# Designing a minibinder for a BadM/Rrf2 family regulator

A phenylalanine sits in a helix near the start of the target's chain, offering an aromatic ring for a binder to lean against. The target is a BadM/Rrf2 family transcriptional regulator from Pseudomonadota, and the binder is a 64-residue miniprotein.

Target sequence: MRLTSFSDFSLRLLLYAAQHPDRLITIEEAATAYDISRTHLTKVANHLTRTGFMKAVRGRSGGLLLARPPETIRLGEVLRTTEPDFAIVECFGDLEACNLSASCRLRGVISDALASFLDTMDRHTVSDLVASPAEPAARTAA

Starting binder: SEEALERLGIRIRSAIFDKSEEEIERILRRVAKSPRKVEAFGNYVELEGDEEYRRIFERVKAEQ

This is the structural model for those sequences.
Amino acid sequence: MRLTSFSDFSLRLLLYAAQHPDRLITIEEAATAYDISRTHLTKVANHLTRTGFMKAVRGRSGGLLLARPPETIRLGEVLRTTEPDFAIVECFGDLEACNLSASCRLRGVISDALASFLDTMDRHTVSDLVASPAEPAARTAA
Amino acid sequence: SEEALERLGIRIRSAIFDKSEEEIERILRRVAKSPRKVEAFGNYVELEGDEEYRRIFERVKAEQ
């Protein structure tokens, strides 16, 4: 299973904005930082603005910022707007892929797996991606 | 259903998003042969306001 490039770039742009909370970011600087084309990030930014995850500020000194605090942006929320249907098995989205897609049991197992993936993503936020995983956890001497 | 149509539009977007314009045109020519796919991608383009995809898709449809 892999996320689409659109989803991947969407999460990266949100992360980049979250890493620079005290200023607007630009498409150009994010594109340079990630080595992603400006055209691709422009489409991603337009989507994230339309869906309420980012805001655009017009003008020469304009740019982008998160529309909501990063701790309120759940990864599952974003992915539900950027992924077509999490095609885990090709037969979900392709008529020629598989006769097995008619089986209620196989579809049920795959649907449960997708739900578990989204449930995991719903427990994490953009803020979690910025927070250092090496942040001191309370070490217990026990 | 309307949800299935929306997902089809997003699937088409995902297939072309990271492709060259030449490849996008080839894929969209195949899309243009299916009325259901034309509806799905047309709805996607209108919702997202993507002028690049709109221009390419209109050109491809005109060539049919």

Every structure and every effect on binding here is computed, not measured.

That phenylalanine is the target's F6. In the starting model, the binder's helix 1 lies against it and reaches a target loop carrying P84 and D85. Helices 3 and 4 of the binder meet the target helix bearing K43 and H47. Each trial makes substitutions in the working design, the best binder so far.

## 1. A15E

The binder's A15, in helix 1, has no lasting contact with the target. Does A15E enhance binding?

Yes, the prediction improves, and A15E joins the working design. The glutamate finds no steady partner either, so contacts do not explain the gain.

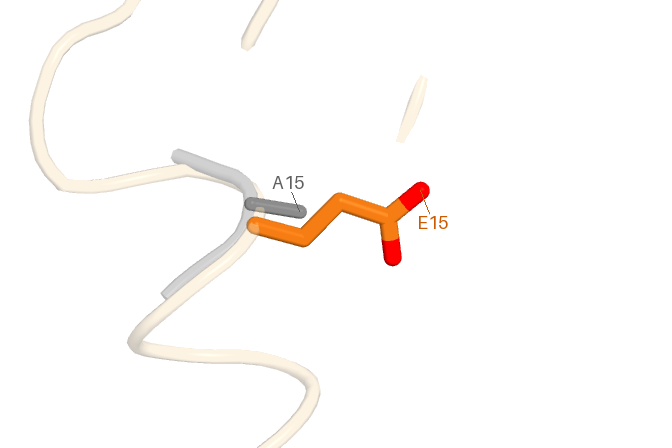
A15E, with the old side chain gray and the new one orange; target residues, blue in other close-ups, are too distant to draw. These views use one predicted model apiece and draw its polar contacts as dashes; the description keeps to bonds found in a majority of the models.

## 2. S14V

Next door, the binder's S14 rests against the target's P84. Is there any binding penalty from S14V?

Yes, a large predicted one, and the model can no longer place the binder reliably. Valine is branched and lacks serine's hydroxyl, which may fit poorly among its present neighbors.

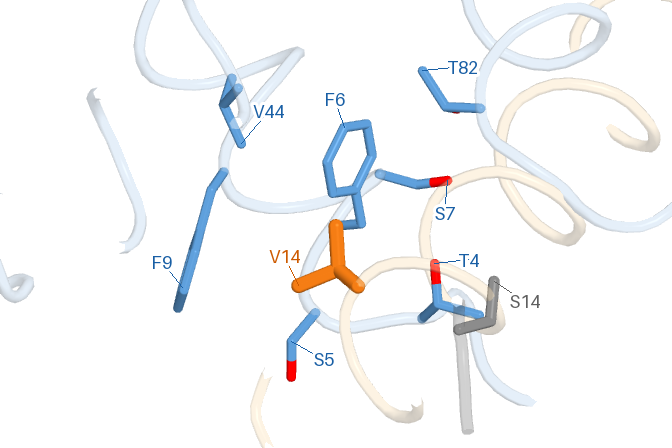
S14V, overlaid on the earlier pose, with target residues including T4, F6 and T82.

## 3. R13Y

R13, in the binder's helix 1, lies against the target's F6 and hydrogen-bonds to the target backbone at T82. Would the R13Y variant bind more weakly or more strongly?

Much more weakly, the model predicts, and no convincing complex emerges. Tyrosine may be unable to replace arginine's backbone hydrogen bond, with nothing in this variant to compensate.

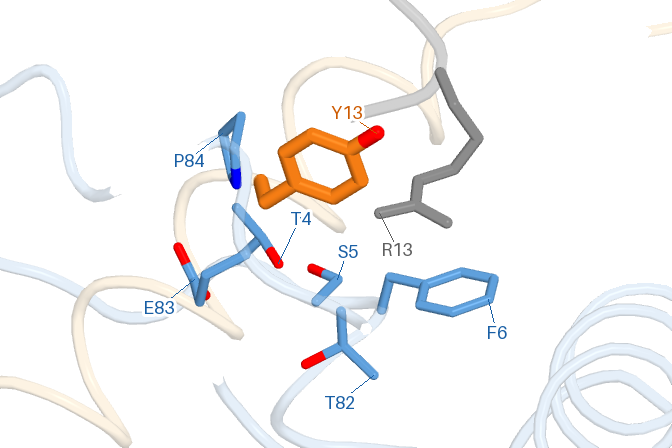
R13Y, overlaid on the earlier pose, near the target's F6, T82 and P84.

## 4. D18S

The binder's loop residue D18 hydrogen-bonds to the target's S5. What should we expect D18S to do to binding, if anything?

Probably weaken it greatly: the prediction loses any well-defined placement. Serine is shorter and uncharged, and may be a poorer partner for the target's hydroxyl.

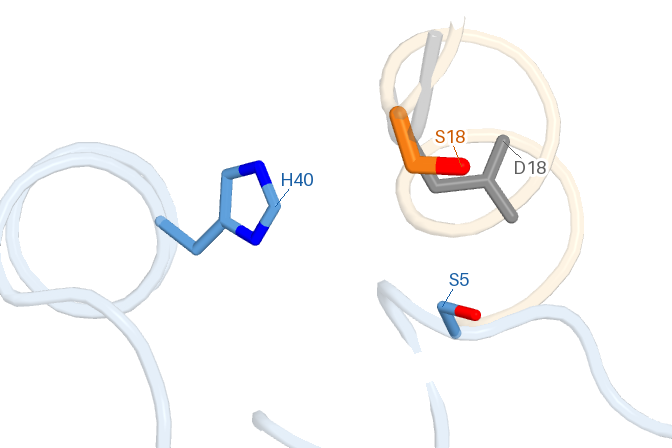
D18S, overlaid on the earlier pose, beside the target's S5 and H40.

## 5. R13E

The binder's R13 still touches the target's F6 and T82. Does reversing its charge with R13E enhance binding?

No, predicted binding falls sharply, leaving no trustworthy structure. Glutamate cannot donate a hydrogen bond to a backbone carbonyl, and its charge is probably unwelcome against an aromatic face.

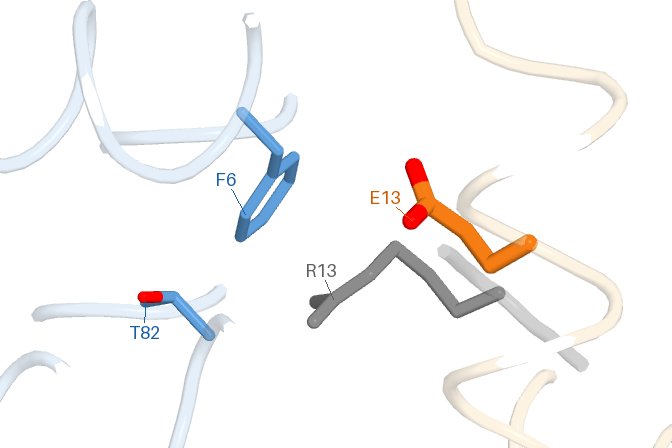
R13E with the target's F6 and T82.

## 6. R11D

In the working design, R11 of helix 1 leans on the target's P84. Does R11D carry a binding penalty?

Yes, the model predicts one. Aspartate still touches the target's P84 but puts a negative charge near the target's D85, so repulsion is a likely cause. The working design still carries only A15E.

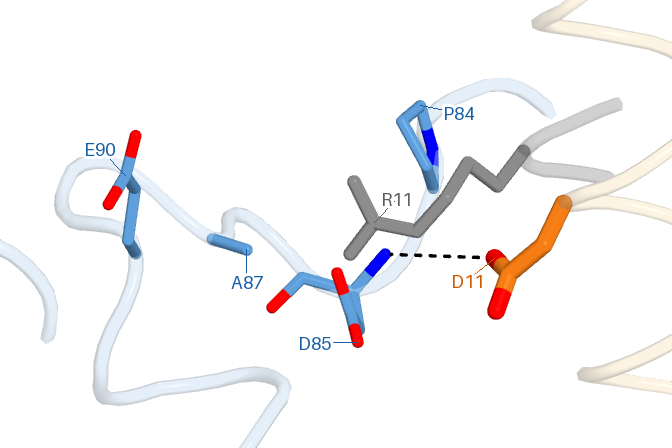
R11D with the target's P84, D85, A87 and E90.

## 7. R13Y, S14V and Y53F

The binder's R13 meets the target's F6 and T82, and its S14 meets the target's P84. In helix 4, its Y53 rests on the target's K43. Would R13Y, S14V and Y53F together make binding weaker or stronger?

Far stronger, according to the model, and all three enter the working design. Y13 lies against the target's F6, V14 now meets the target's T4 and F6, and F53 stays on the target's K43. Elsewhere, the binder's D18 settles against the target's S5, while its E48 stops packing against the target's R50.

R13Y and S14V each fare badly alone, so context matters. They may form a joint nonpolar surface around the target's F6, but Y53F could also contribute, and no one substitution can take the credit.

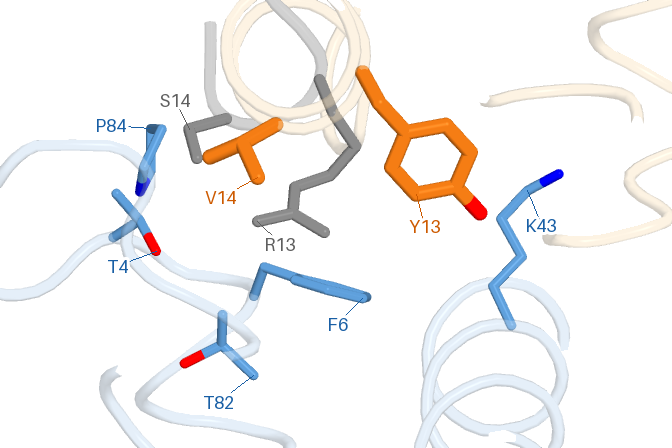
S14V and R13Y with the target's T4, F6, K43, T82 and P84.

## 8. R7K, L47E and E48F

R7, in the binder's helix 1, grazes the target's P84. In helix 3, L47 rests on the target's R50, while E48 lies against the target's H47, hydrogen-bonds to it and forms a salt bridge with that same R50. What would R7K, L47E and E48F do to binding?

They are predicted to weaken it severely. K7 remains marginal, E47 makes a salt bridge and a backbone hydrogen bond with the target's R50, and F48 covers the target's H47, R50 and T51. The binder's Y13 and Y44 pick up the target's K43 and H47 respectively, but its D18 loses packing against the target's S5.

Losing E48's polar bonds may outweigh the new contacts, though this trial cannot separate the causes.

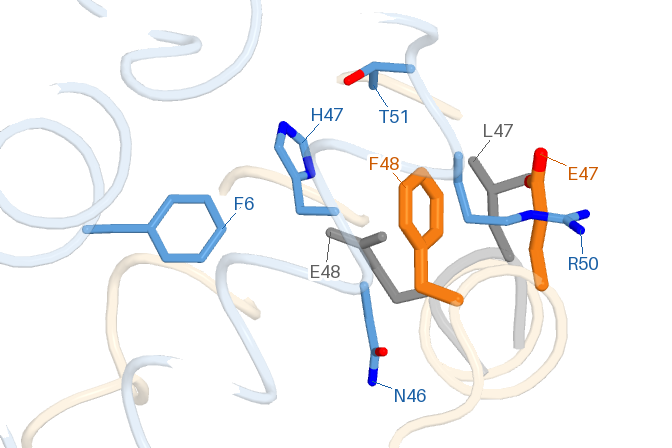
E48F and L47E with target residues including H47, R50 and T51.

## 9. R11I

The binder's R11 now touches the target's P84 and forms a salt bridge with the adjacent D85. Does R11I enhance binding?

No, it greatly reduces predicted binding. Isoleucine keeps the proline contact but loses the salt bridge. Together with R11D, this suggests that the position needs a positive charge.

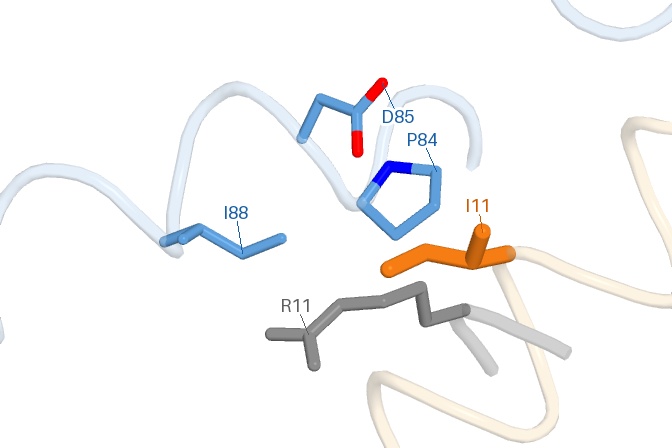
R11I with the target's P84, D85 and I88.

## 10. I10L, F17L and E52W

In the binder's helix 1, I10 touches the target's P84, and F17 nestles among the target's S5, F6, F9, H40, K43 and V44. In helix 4, E52 pairs with the target's K43. Any binding penalty from I10L, F17L and E52W?

Yes, a heavy one in the model, which finds no dependable arrangement. Leucine may underfill the space around F17, and tryptophan cannot keep E52's salt bridge, but the individual effects are unresolved.

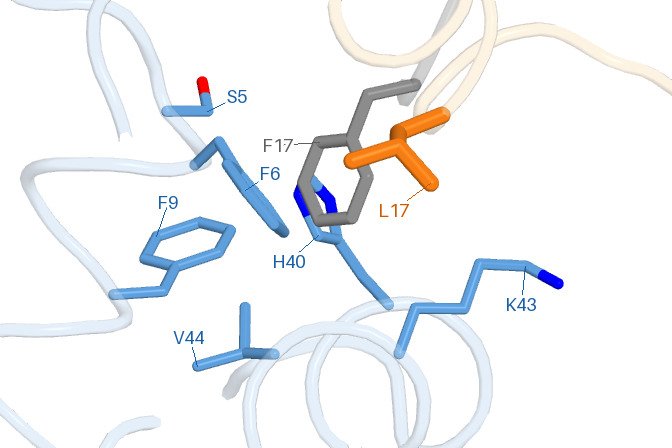
F17L among the target's S5, F6, F9, H40, K43 and V44.

## 11. E48Y

The binder's E48 holds the target's H47 by a hydrogen bond and its R50 by a salt bridge. Would the E48Y variant bind more weakly or more strongly?

Far more weakly, the model suggests. Tyrosine lies against both residues but makes neither bond. The binder's Y13 and Y44 again reach the target's K43 and H47, and its L47 trades packing on the target's R50 for a backbone hydrogen bond. These additions apparently cannot replace a carboxylate facing a basic patch.

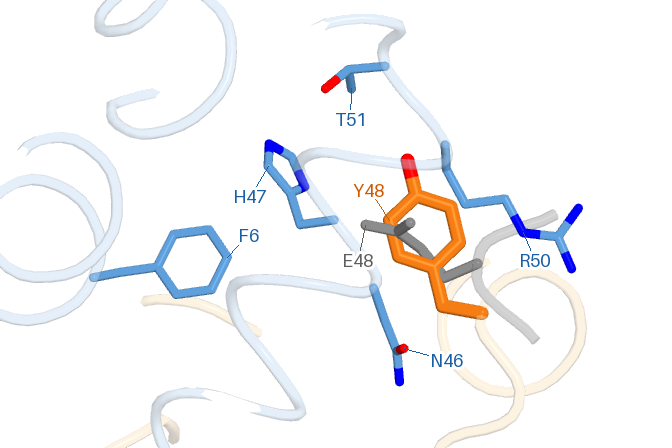
E48Y with target residues including N46, H47 and R50.

## 12. R11I, Y13E and E48T

The binder's R11 engages the target's P84 and D85, its Y13 the target's F6, and its E48 the target's H47 and R50. What should R11I, Y13E and E48T do to binding strength?

The expected result is a steep drop, with no credible complex. R11I is already costly alone. The other substitutions plausibly add to the damage by removing an aromatic contact and another charge pair.

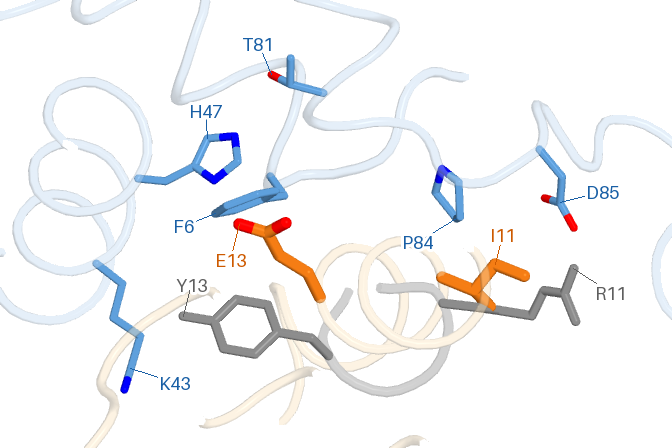
R11I and Y13E, overlaid on the earlier pose, near the target's F6, P84 and D85.

## 13. K61L

K61, late in the binder's helix 4, has no consistent partner on the target. Does K61L enhance binding?

No, modelled binding is much weaker and the binder's placement becomes uncertain. The interface contacts offer no explanation.

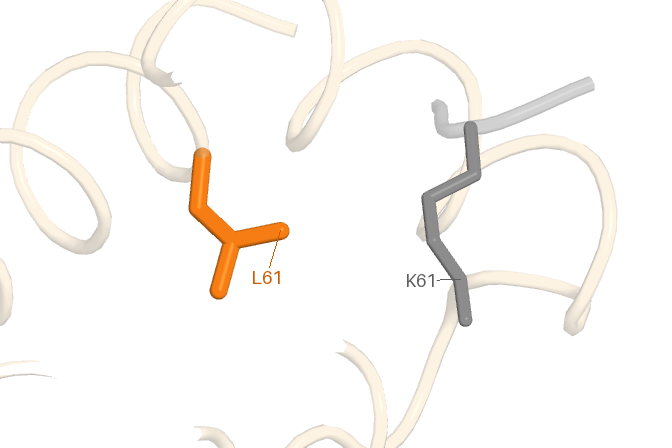
K61L, overlaid on the earlier pose, with no target residue near enough to draw.

## 14. L47E

The binder's L47 lies against the target's R50. Is there a binding penalty from L47E on its own?

Yes, a penalty is predicted, even though glutamate keeps the contact and adds a salt bridge to that arginine. A charge pair at the surface may not repay the cost of shedding water and giving up leucine's nonpolar bulk.

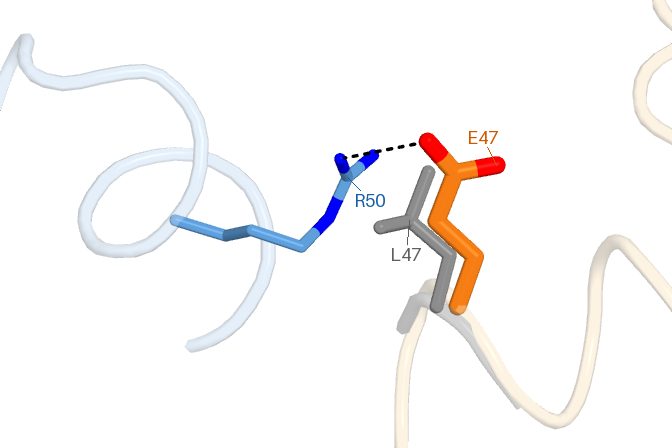
L47E beside the target's R50.

## 15. Y13D

The ring of the binder's Y13 rests on the target's F6. Would Y13D make binding weaker or stronger?

Much weaker in the prediction, which yields no reliable binding mode. As with R13E, an acid seems a poor neighbor for the target's phenylalanine.

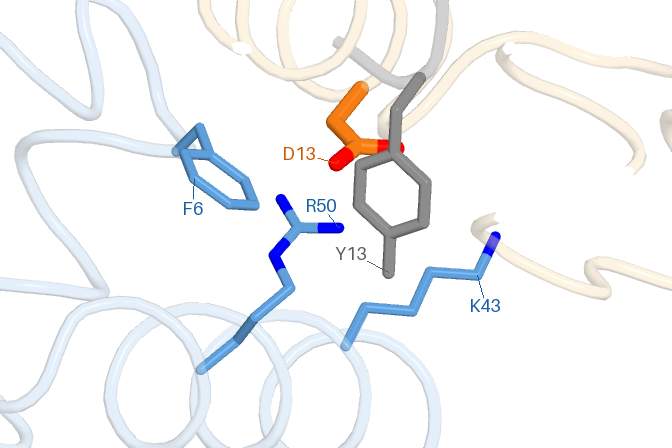
Y13D with the target's F6, K43 and R50.

## 16. Y44F, L47E and E48Y

The binder's helix 3 faces the target's H47 and R50: Y44 brushes both, L47 rests on the arginine, and E48 bonds to both. What would you expect from Y44F, L47E and E48Y?

The model expects weaker binding. F44 has no steady contact and E47 only skims the target's R50. Y48 lies against the target's H47 and R50, hydrogen-bonds to the histidine and makes a backbone hydrogen bond with the target's N46. The binder's Y13 gains the target's K43, while its D18 loses packing against the target's S5.

The missing salt bridge at position 48 may contribute, but contacts do not clearly explain why the loss is milder than with E48Y alone.

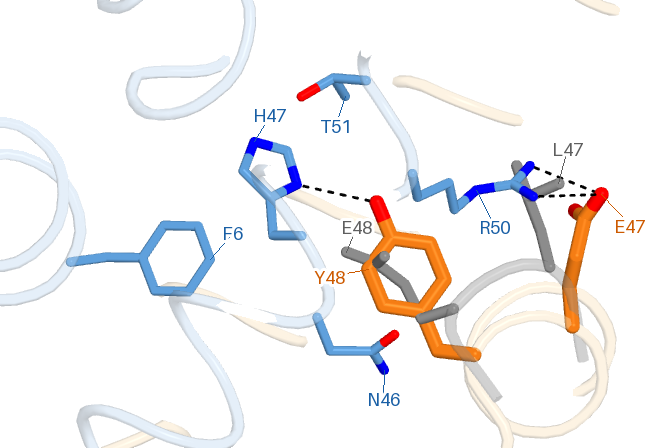
E48Y and L47E with target residues including N46, H47 and R50.

## 17. I10L

The working design is unchanged since trial 7, and its I10 sits against the target's P84. Does I10L alone enhance binding?

Yes, predicted binding improves, and the substitution is kept. Leucine holds the same contact, and the binder's R7 now settles onto the proline too. Moving the side chain's branch away from the backbone may suit the helix and ease the fit. This also points to F17L, E52W or both as the trouble in trial 10.

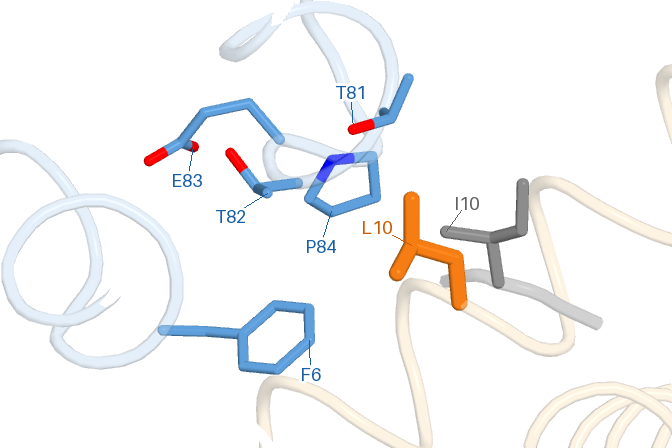
I10L with target residues including F6, T82 and P84.

## 18. F53S

F53, in the binder's helix 4, lies against the target's K43. Any binding penalty from F53S?

Yes, a large computed one, with no clear placement, so F53 stays. Tyrosine and phenylalanine both reach the lysine, whereas serine is probably too small and may also loosen the binder's own packing.

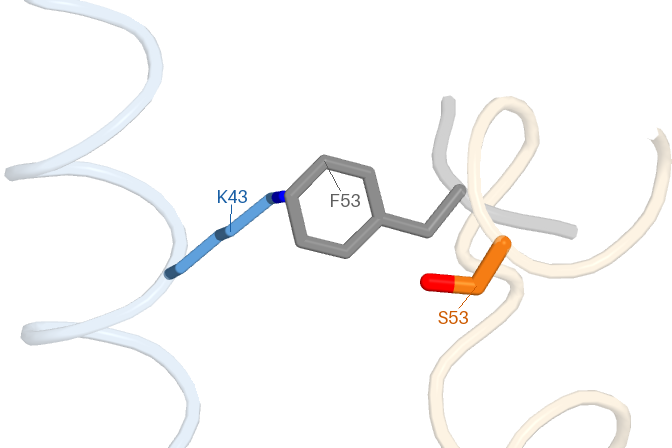
F53S beside the target's K43.

## What this target wants from a binder

The best design comes from trial 17 and carries I10L, R13Y, S14V, A15E and Y53F. It is predicted to bind far better than the start, with a confidently modelled interface.

Final binder: SEEALERLGLRIYVEIFDKSEEEIERILRRVAKSPRKVEAFGNYVELEGDEEFRRIFERVKAEQ

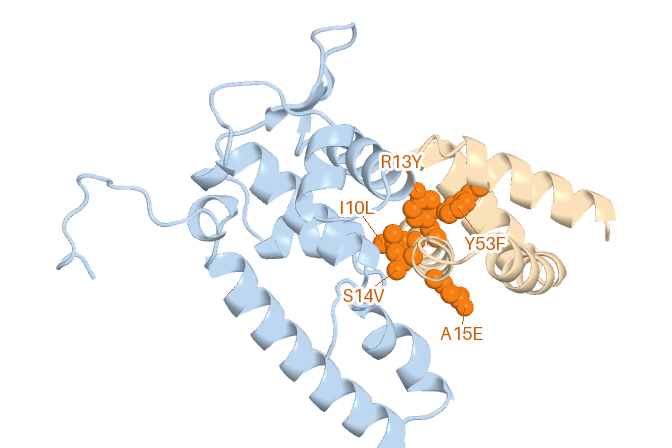
The whole final complex, with the target pale blue, the binder pale orange and side chains that differ from the start as orange spheres.

Around the target's F6, the predictions favor aromatic and nonpolar side chains: the binder's F17, plus Y13 and V14, which succeed here only as a set with F53. At the target's P84 they favor leucine at binder position 10, with the binder's R7 reaching both that proline and the target's I88.

They also favor specific polar partners. The binder's R11 pairs with the target's D85, and its D18 with the target's S5. Its E48 bridges the target's H47 and R50, while its L47 and Y44 give that arginine packing and a hydrogen bond. The target's K43 is met by the binder's acidic D50 and E52 and by the ring of F53.

In the binder, the predictions argue against acids at positions 11, 13 and 47, serine at 18 or 53, leucine at 61, and trading the charge at 11 or 48 for a hydrophobic or aromatic side chain.